# Mutations at a nanobody interface with a DUF4258 protein

The target was a DUF4258 domain-containing protein from Sphingomonadaceae.

Target sequence: MIGTHYAVNAPMTNHALCRQQQRSIPQAVIDALLDFGERRPAGDGAESVYFTKRTWRRFASYVGVAVKGFERYRSCYVIEARDGTIVTAAFRH

Starting nanobody, numbered sequentially rather than by an antibody scheme: QVQLVEYGGGSVQAGGYLRLSCVASGSISGLRYMGWYRQAPGKERELVASIRSNGYTYYADSVKGRFTISRDNAKNTVYLQMNSLKPEDTAVYYCAAIPRLGTNVKYWGQGTQVTVSS

Folding the sequences together gives this model.
């Protein structure tokens, strides 16, 4: 349906690699990170959002056995701009 | 689809207060982010404050300590309490939202004017 009507000539980011990783990470994982994840400043008003042992445990408790389908994404994080835009969704090294 | 309507704008003297409301039609539970933005004449629209579905909030430095964003899920409403208003807060204020499946703002209100006189 869309394109990203501002990604063509003035992308919200210049990180094509980050967009490729975002496409490989399910939106449900991003939603879980935003709802449960720990947040740390990442510069320029953005925040890094990621699972710790504690926040993963809270998430797992919330979804129950369904968490098994999420385990490979436990190392994922997002960078959220101050306006809520998801700038990056990627795996931690 | 979600429609957002802002209420509560108006004119006040410097040092005064206003409370803005943003009422969402449809289910607010499908929104992971709601925010207040403002745009003064000749300037770009800027984020003022935002609130996530889990209650996490964010404030621009220029309003921190003076403005408070809050959410009432039962009323499908987000509020912006604006205290200690200054002439530079004069702008059209817009409510905005990101749905759970979205990566950026998808819904905008039509805006409400706030004017602060010195």

All structures and binding effects described here are computed predictions that only experiments could confirm.

## CDR1 and the neighboring binder loops

Step 1 changed binder Arg32 to Lys, and the variant ranked lower than the starting design. In CDR1, the arginine had packed against target Leu34 and Ile86, formed a salt bridge with Glu80 and hydrogen-bonded to the Gly84 backbone. Lysine kept the charge but gave no reliable pose, suggesting that arginine's broad, multi-donor guanidinium group mattered.

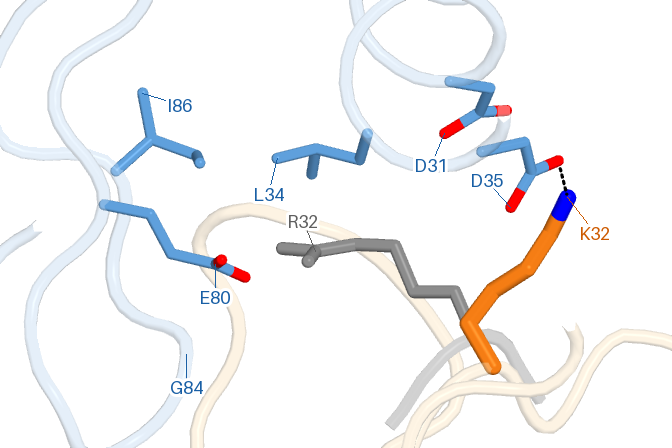
Binder Arg32 to Lys near target Leu34, Glu80, Gly84 and Ile86, with the old side chain gray, the new one orange and target residues blue. These views use one predicted model apiece and draw its polar contacts as dashes; the discussion ignores those that don't recur across predictions.

Step 2 combined Asn54 to Tyr with Tyr58 to Ile in CDR2 and was disfavored by the calculation. Asn54 had hydrogen-bonded to the backbone of target Leu34 and Asp35, while Tyr58 had rested against target Arg82. The variant could not be placed with confidence, and neither mutation could be blamed individually.

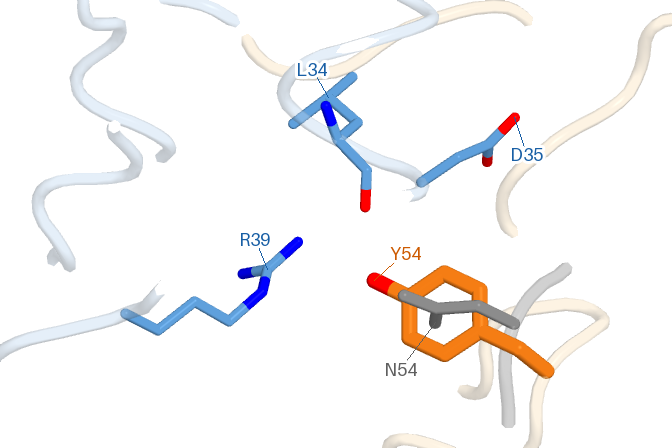
Binder Asn54 to Tyr, overlaid on the earlier pose beside target Leu34, Asp35 and Arg39.

Step 3, Arg32 to Tyr with Leu101 to Phe, scored below the starting design. Tyrosine could not reproduce the salt bridge to target Glu80, and phenylalanine added bulk where the CDR3 leucine had met target Gln27. Either might have contributed to the uncertain pose.

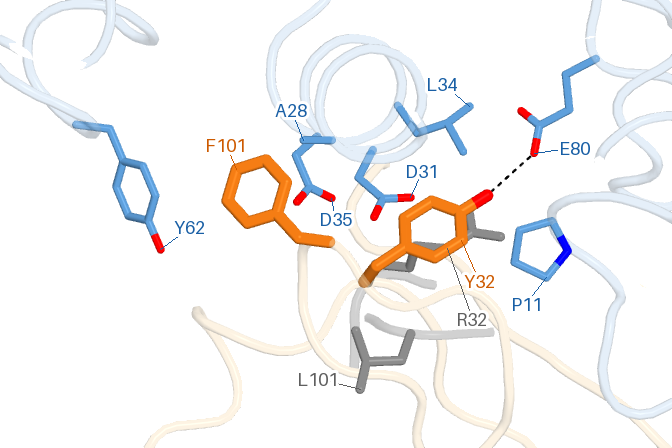
Binder Arg32 to Tyr and Leu101 to Phe, with target residues including Asp31, Leu34 and Glu80.

In step 4, Tyr33 to Phe gave what was expected to be a much stronger binder, which became the incumbent. The CDR1 ring still lay against target Asp83 and Gly84 but gave up its hydrogen bond to the Asp83 backbone. Perhaps that bond had not repaid the cost of removing water from the hydroxyl, though the contacts alone did not explain the gain.

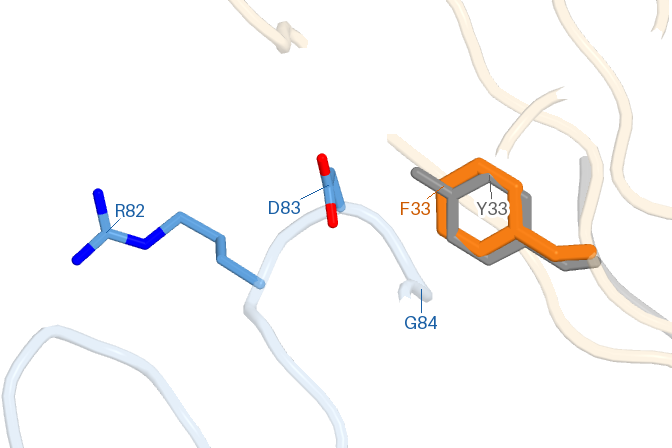
Binder Tyr33 to Phe beside target Arg82, Asp83 and Gly84.

## Along the target loop from Asp83 to Ile86

Step 5 changed Thr103 to Ser in CDR3 and ranked lower than the incumbent. The threonine's backbone had hydrogen-bonded to that of target Ile86, whereas serine made no lasting contact. The pose shifted: binder Arg52 reached the backbone of target Ala81, but binder Ser53 and Asn54 lost their hydrogen bonds around target Leu34 and Asp35. Threonine's branched side chain may have helped hold the loop in shape.

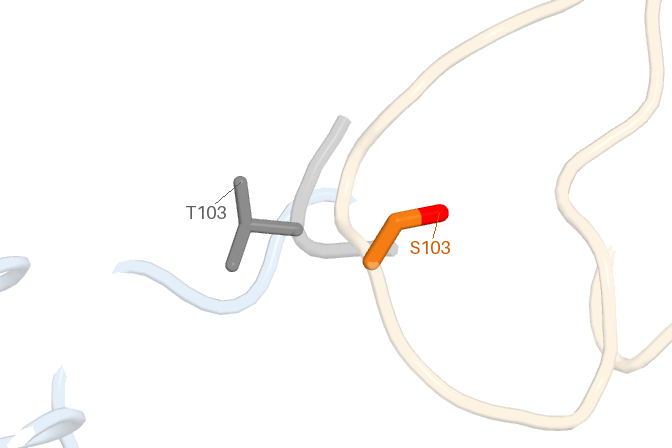
Binder Thr103 to Ser, with the old binder overlaid on the new pose and no target residue near enough to draw.

The calculation strongly disfavored step 6, Phe33 to Ser. It removed the ring covering target Asp83 and Gly84, and no dependable pose emerged. Because glycine leaves the backbone exposed, this patch probably needed a broad, flat partner.

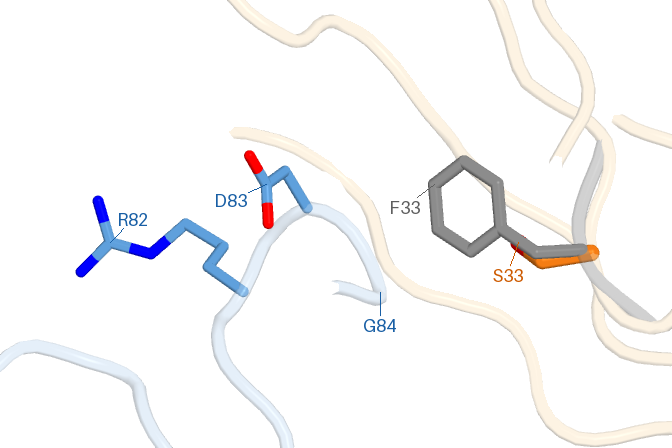
Binder Phe33 to Ser, overlaid on the earlier pose near target Arg82, Asp83 and Gly84.

Step 7, Asn104 to Leu, scored far below the incumbent. The CDR3 asparagine had packed against target Thr85, and the leucine variant had no well-defined placement. A polar amide may have suited this site better, although that contact did little to explain so large a drop.

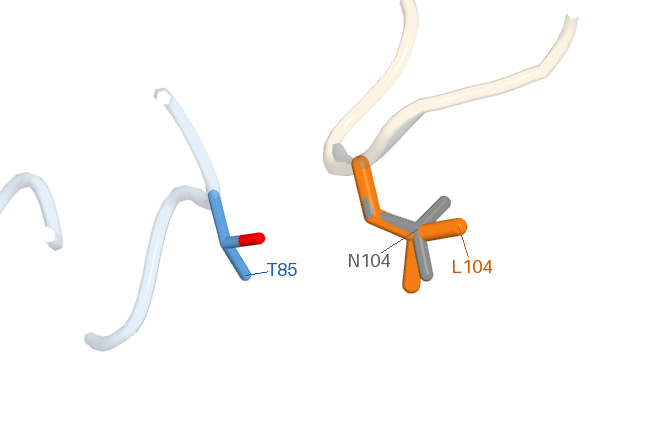
Binder Asn104 to Leu, overlaid on the earlier pose beside target Thr85.

With Arg32 to Gly in step 8, the nanobody was expected to be a much weaker binder. Glycine offered nothing to pack against target Leu34 and Ile86 or to reach Glu80 and Gly84, and the model found no convincing complex.

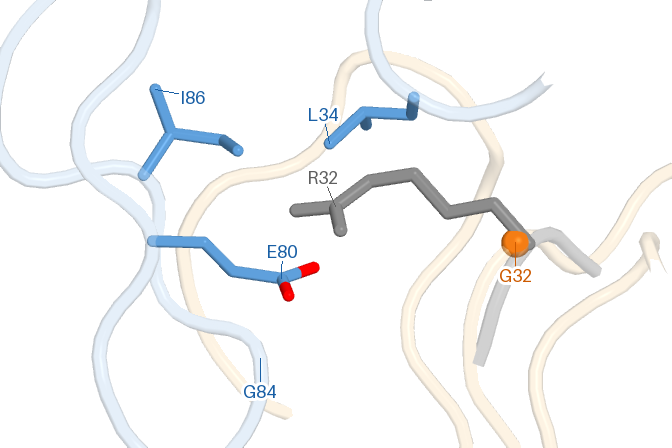
Binder Arg32 to Gly, overlaid on the earlier pose among target Leu34, Glu80, Gly84 and Ile86.

Step 9, Arg32 to Leu, ranked far lower. Leucine could in principle have matched target Leu34 and Ile86, but it had neither a charge for Glu80 nor a side-chain donor for Gly84. The unresolved pose suggested that hydrophobic bulk alone was insufficient.

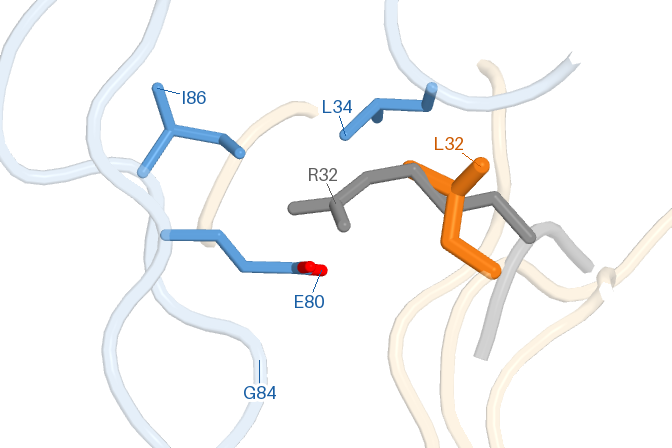
Binder Arg32 to Leu among target Leu34, Glu80, Gly84 and Ile86.

## Around target Asp35, Glu47 and Glu80

Step 10 paired Ser53 to Leu with Tyr56 to Phe in CDR2 and was heavily disfavored by the calculation. Leu53 only grazed target Asp35, to which serine had hydrogen-bonded. Phe56 still touched target Glu47 but lost the hydrogen bond to it and the packing against target Arg39. Binder Asn54 also lost its hydrogen bonds, while framework Leu47 gained contact with target Asp83. Both mutations removed a hydroxyl facing a carboxylate, a plausible cost that could not be divided between them.

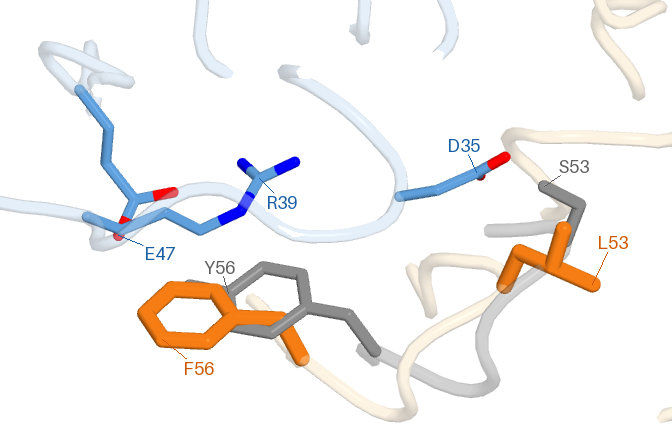
Binder Ser53 to Leu and Tyr56 to Phe near target Asp35, Arg39 and Glu47.

Step 11, Arg32 to Tyr with Tyr58 to Glu, scored far below the incumbent. Glutamate might have paired with target Arg82 in place of the ring, but tyrosine removed the charge facing target Glu80. No trustworthy pose was obtained, as with the earlier mutations of binder Arg32.

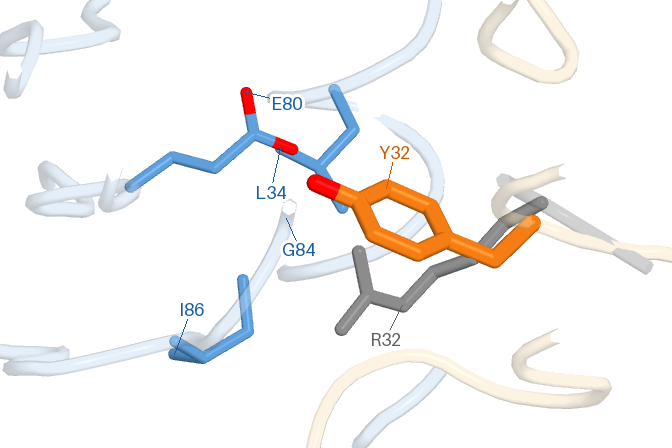
Binder Arg32 to Tyr, overlaid on the earlier pose near target Leu34, Glu80, Gly84 and Ile86.

Arg100 to Lys, in step 12, was expected to give a much weaker binder. This CDR3 position kept its salt bridge to target Asp35. Elsewhere, binder Tyr56 lost its hydrogen bond to target Glu47, and binder Leu47 gained packing against target Asp83. These modest changes did not clearly account for the size of the effect.

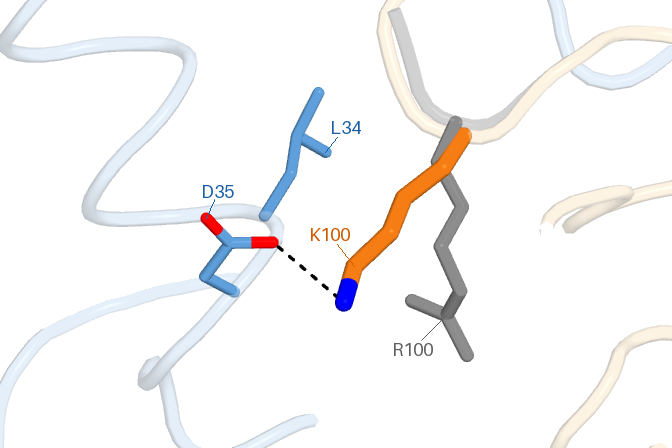
Binder Arg100 to Lys near target Leu34 and Asp35, with the old binder overlaid on the new pose.

Step 13 combined Arg32 to Ile with Tyr58 to Glu and ranked far lower. Isoleucine could not supply arginine's polar bonds to target Glu80 and Gly84, and the binding mode was uncertain. The effect of glutamate near target Arg82 remained inseparable from that loss.

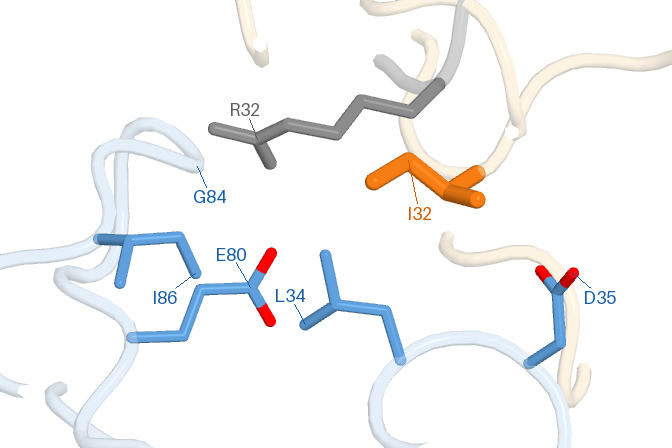
Binder Arg32 to Ile near target Leu34, Glu80, Gly84 and Ile86.

Step 14 repeated Arg32 to Lys, now with Phe33 present, and the calculation strongly disfavored it. Again no secure pose appeared. Lysine's single amino group probably could not serve target Glu80 and the Gly84 backbone together.

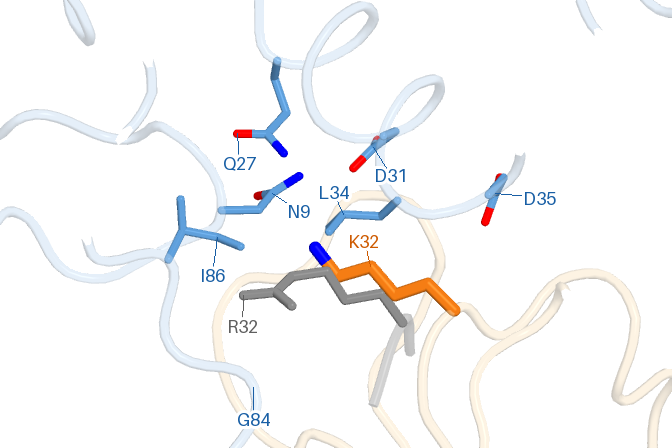
Binder Arg32 to Lys, with target residues including Leu34, Asp35, Gly84 and Ile86.

In step 15, Asn54 to Trp scored far below the incumbent. Tryptophan lay against target Arg39 instead of hydrogen-bonding to the backbone of target Leu34 and Asp35. In the shifted pose, binder Ser53 and Tyr56 also lost their hydrogen bonds. New packing by binder Leu47, Leu101 and Thr103 evidently did not compensate, suggesting that this helical site suited a compact amide.

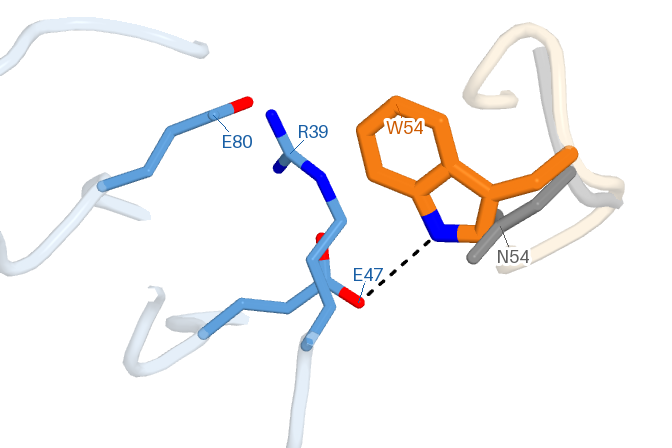
Binder Asn54 to Trp near target Arg39, Glu47 and Glu80, with the old binder overlaid on the new pose.

## Near target Gln27 and the Arg82 to Gly84 segment

Step 16, Leu101 to Gly, ranked higher and became the incumbent. By then the leucine only brushed target Gln27, and glycine made similarly faint contact with Gln27 and Asp31. Binder Thr103 gained packing against target Ile86, so a smaller, more flexible residue may have let CDR3 settle closer.

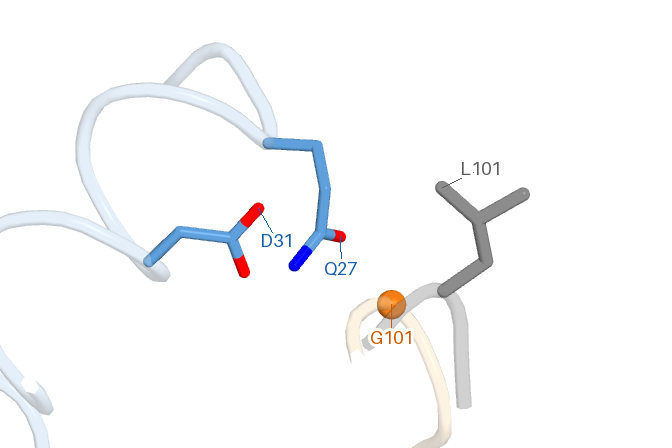
Binder Leu101 to Gly beside target Gln27 and Asp31.

Step 17 combined Met34 to Val in CDR1 with Tyr58 to Ser and was favored by the calculation, so both mutations were carried forward. Binder position 34 had no persistent target contact before or after, and serine gave up the tyrosine's packing against target Arg82. That packing was apparently dispensable, but the contacts revealed neither why the pair helped nor which mutation was responsible.

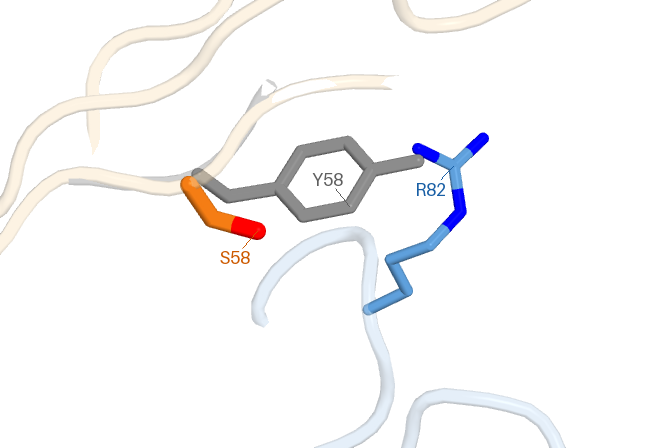
Binder Tyr58 to Ser beside target Arg82.

Step 18, Ser50 to Asp with Ile98 to Val, was expected to yield a much weaker binder. In CDR2, aspartate turned a marginal contact with target Arg82 into a salt bridge, and binder Arg52 gained a hydrogen bond to the Arg82 backbone. However, the shorter CDR3 valine only skimmed target Asp83 and Gly84, where isoleucine had packed against Gly84, and binder Asn54 lost its hold on target Leu34 and Asp35. The losses seemingly outweighed the gains, though neither mutation was tested alone.

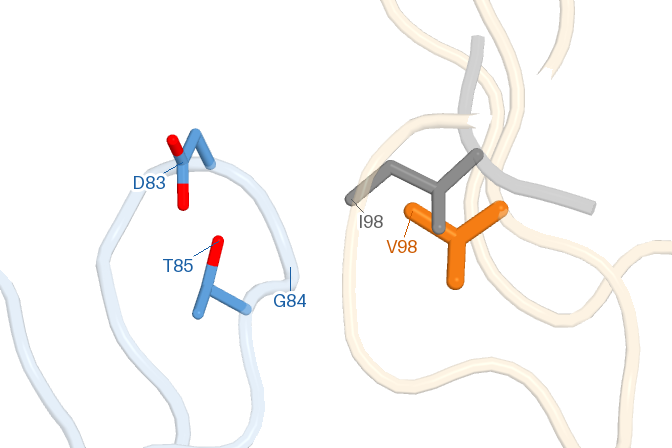
Binder Ile98 to Val near target Asp83, Gly84 and Thr85.

Step 19, Phe33 to Glu, ranked far lower and gave no credible pose. It replaced the ring lying on target Asp83 and Gly84 with a carboxylate, probably sacrificing packing while adding repulsion from Asp83.

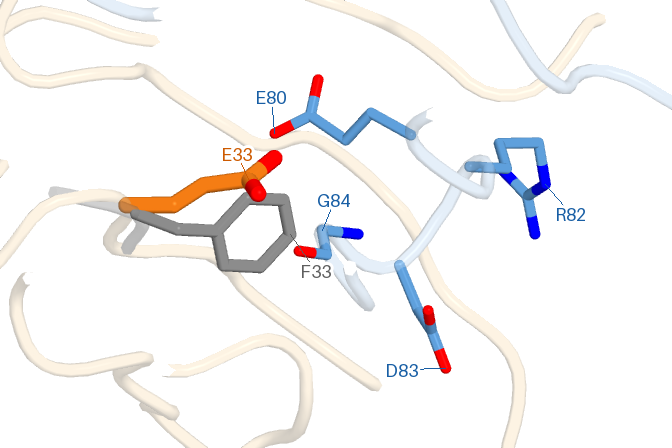
Binder Phe33 to Glu, overlaid on the earlier pose near target Glu80, Arg82, Asp83 and Gly84.

## The interface as a whole

The best design came from step 17 and carried Tyr33 to Phe, Met34 to Val, Tyr58 to Ser and Leu101 to Gly. It ranked far higher than the starting nanobody and had a confidently predicted interface.

Final sequence: QVQLVEYGGGSVQAGGYLRLSCVASGSISGLRFVGWYRQAPGKERELVASIRSNGYTSYADSVKGRFTISRDNAKNTVYLQMNSLKPEDTAVYYCAAIPRGGTNVKYWGQGTQVTVSS

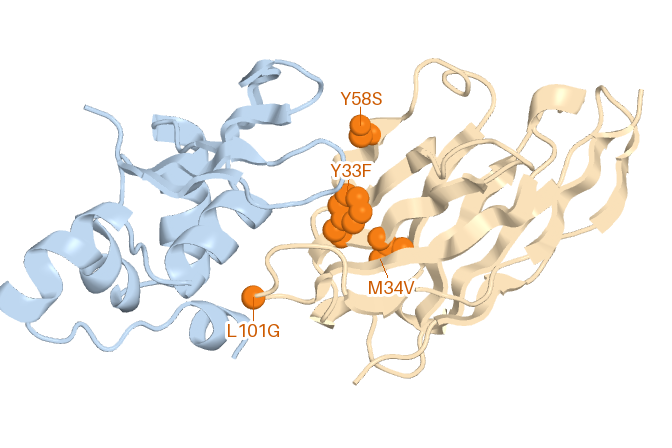
The final complex, with the target pale blue, the binder pale orange and side chains that differ from the start as orange spheres.

The predictions favored arginine at binder position 32, combining packing on target Leu34 and Ile86 with polar bonds to Glu80 and Gly84, and a nonpolar aromatic ring at binder position 33 over target Asp83 and Gly84. Around target Asp35, they favored the compact polar side chains of binder Ser53 and Asn54, together with Arg100. Binder Thr103 and Asn104 were preferred along target Ile86 and Thr85, and glycine was preferred to leucine at binder position 101. Binder Tyr56 and Ile98 also appeared worth keeping, although they were mutated only alongside other residues.

The calculations argued against lysine in place of Arg32 or Arg100, small polar or acidic residues at binder position 33, bulky rings at binder position 54, and new contacts gained at the expense of the CDR2 hydrogen bonds around target Asp35.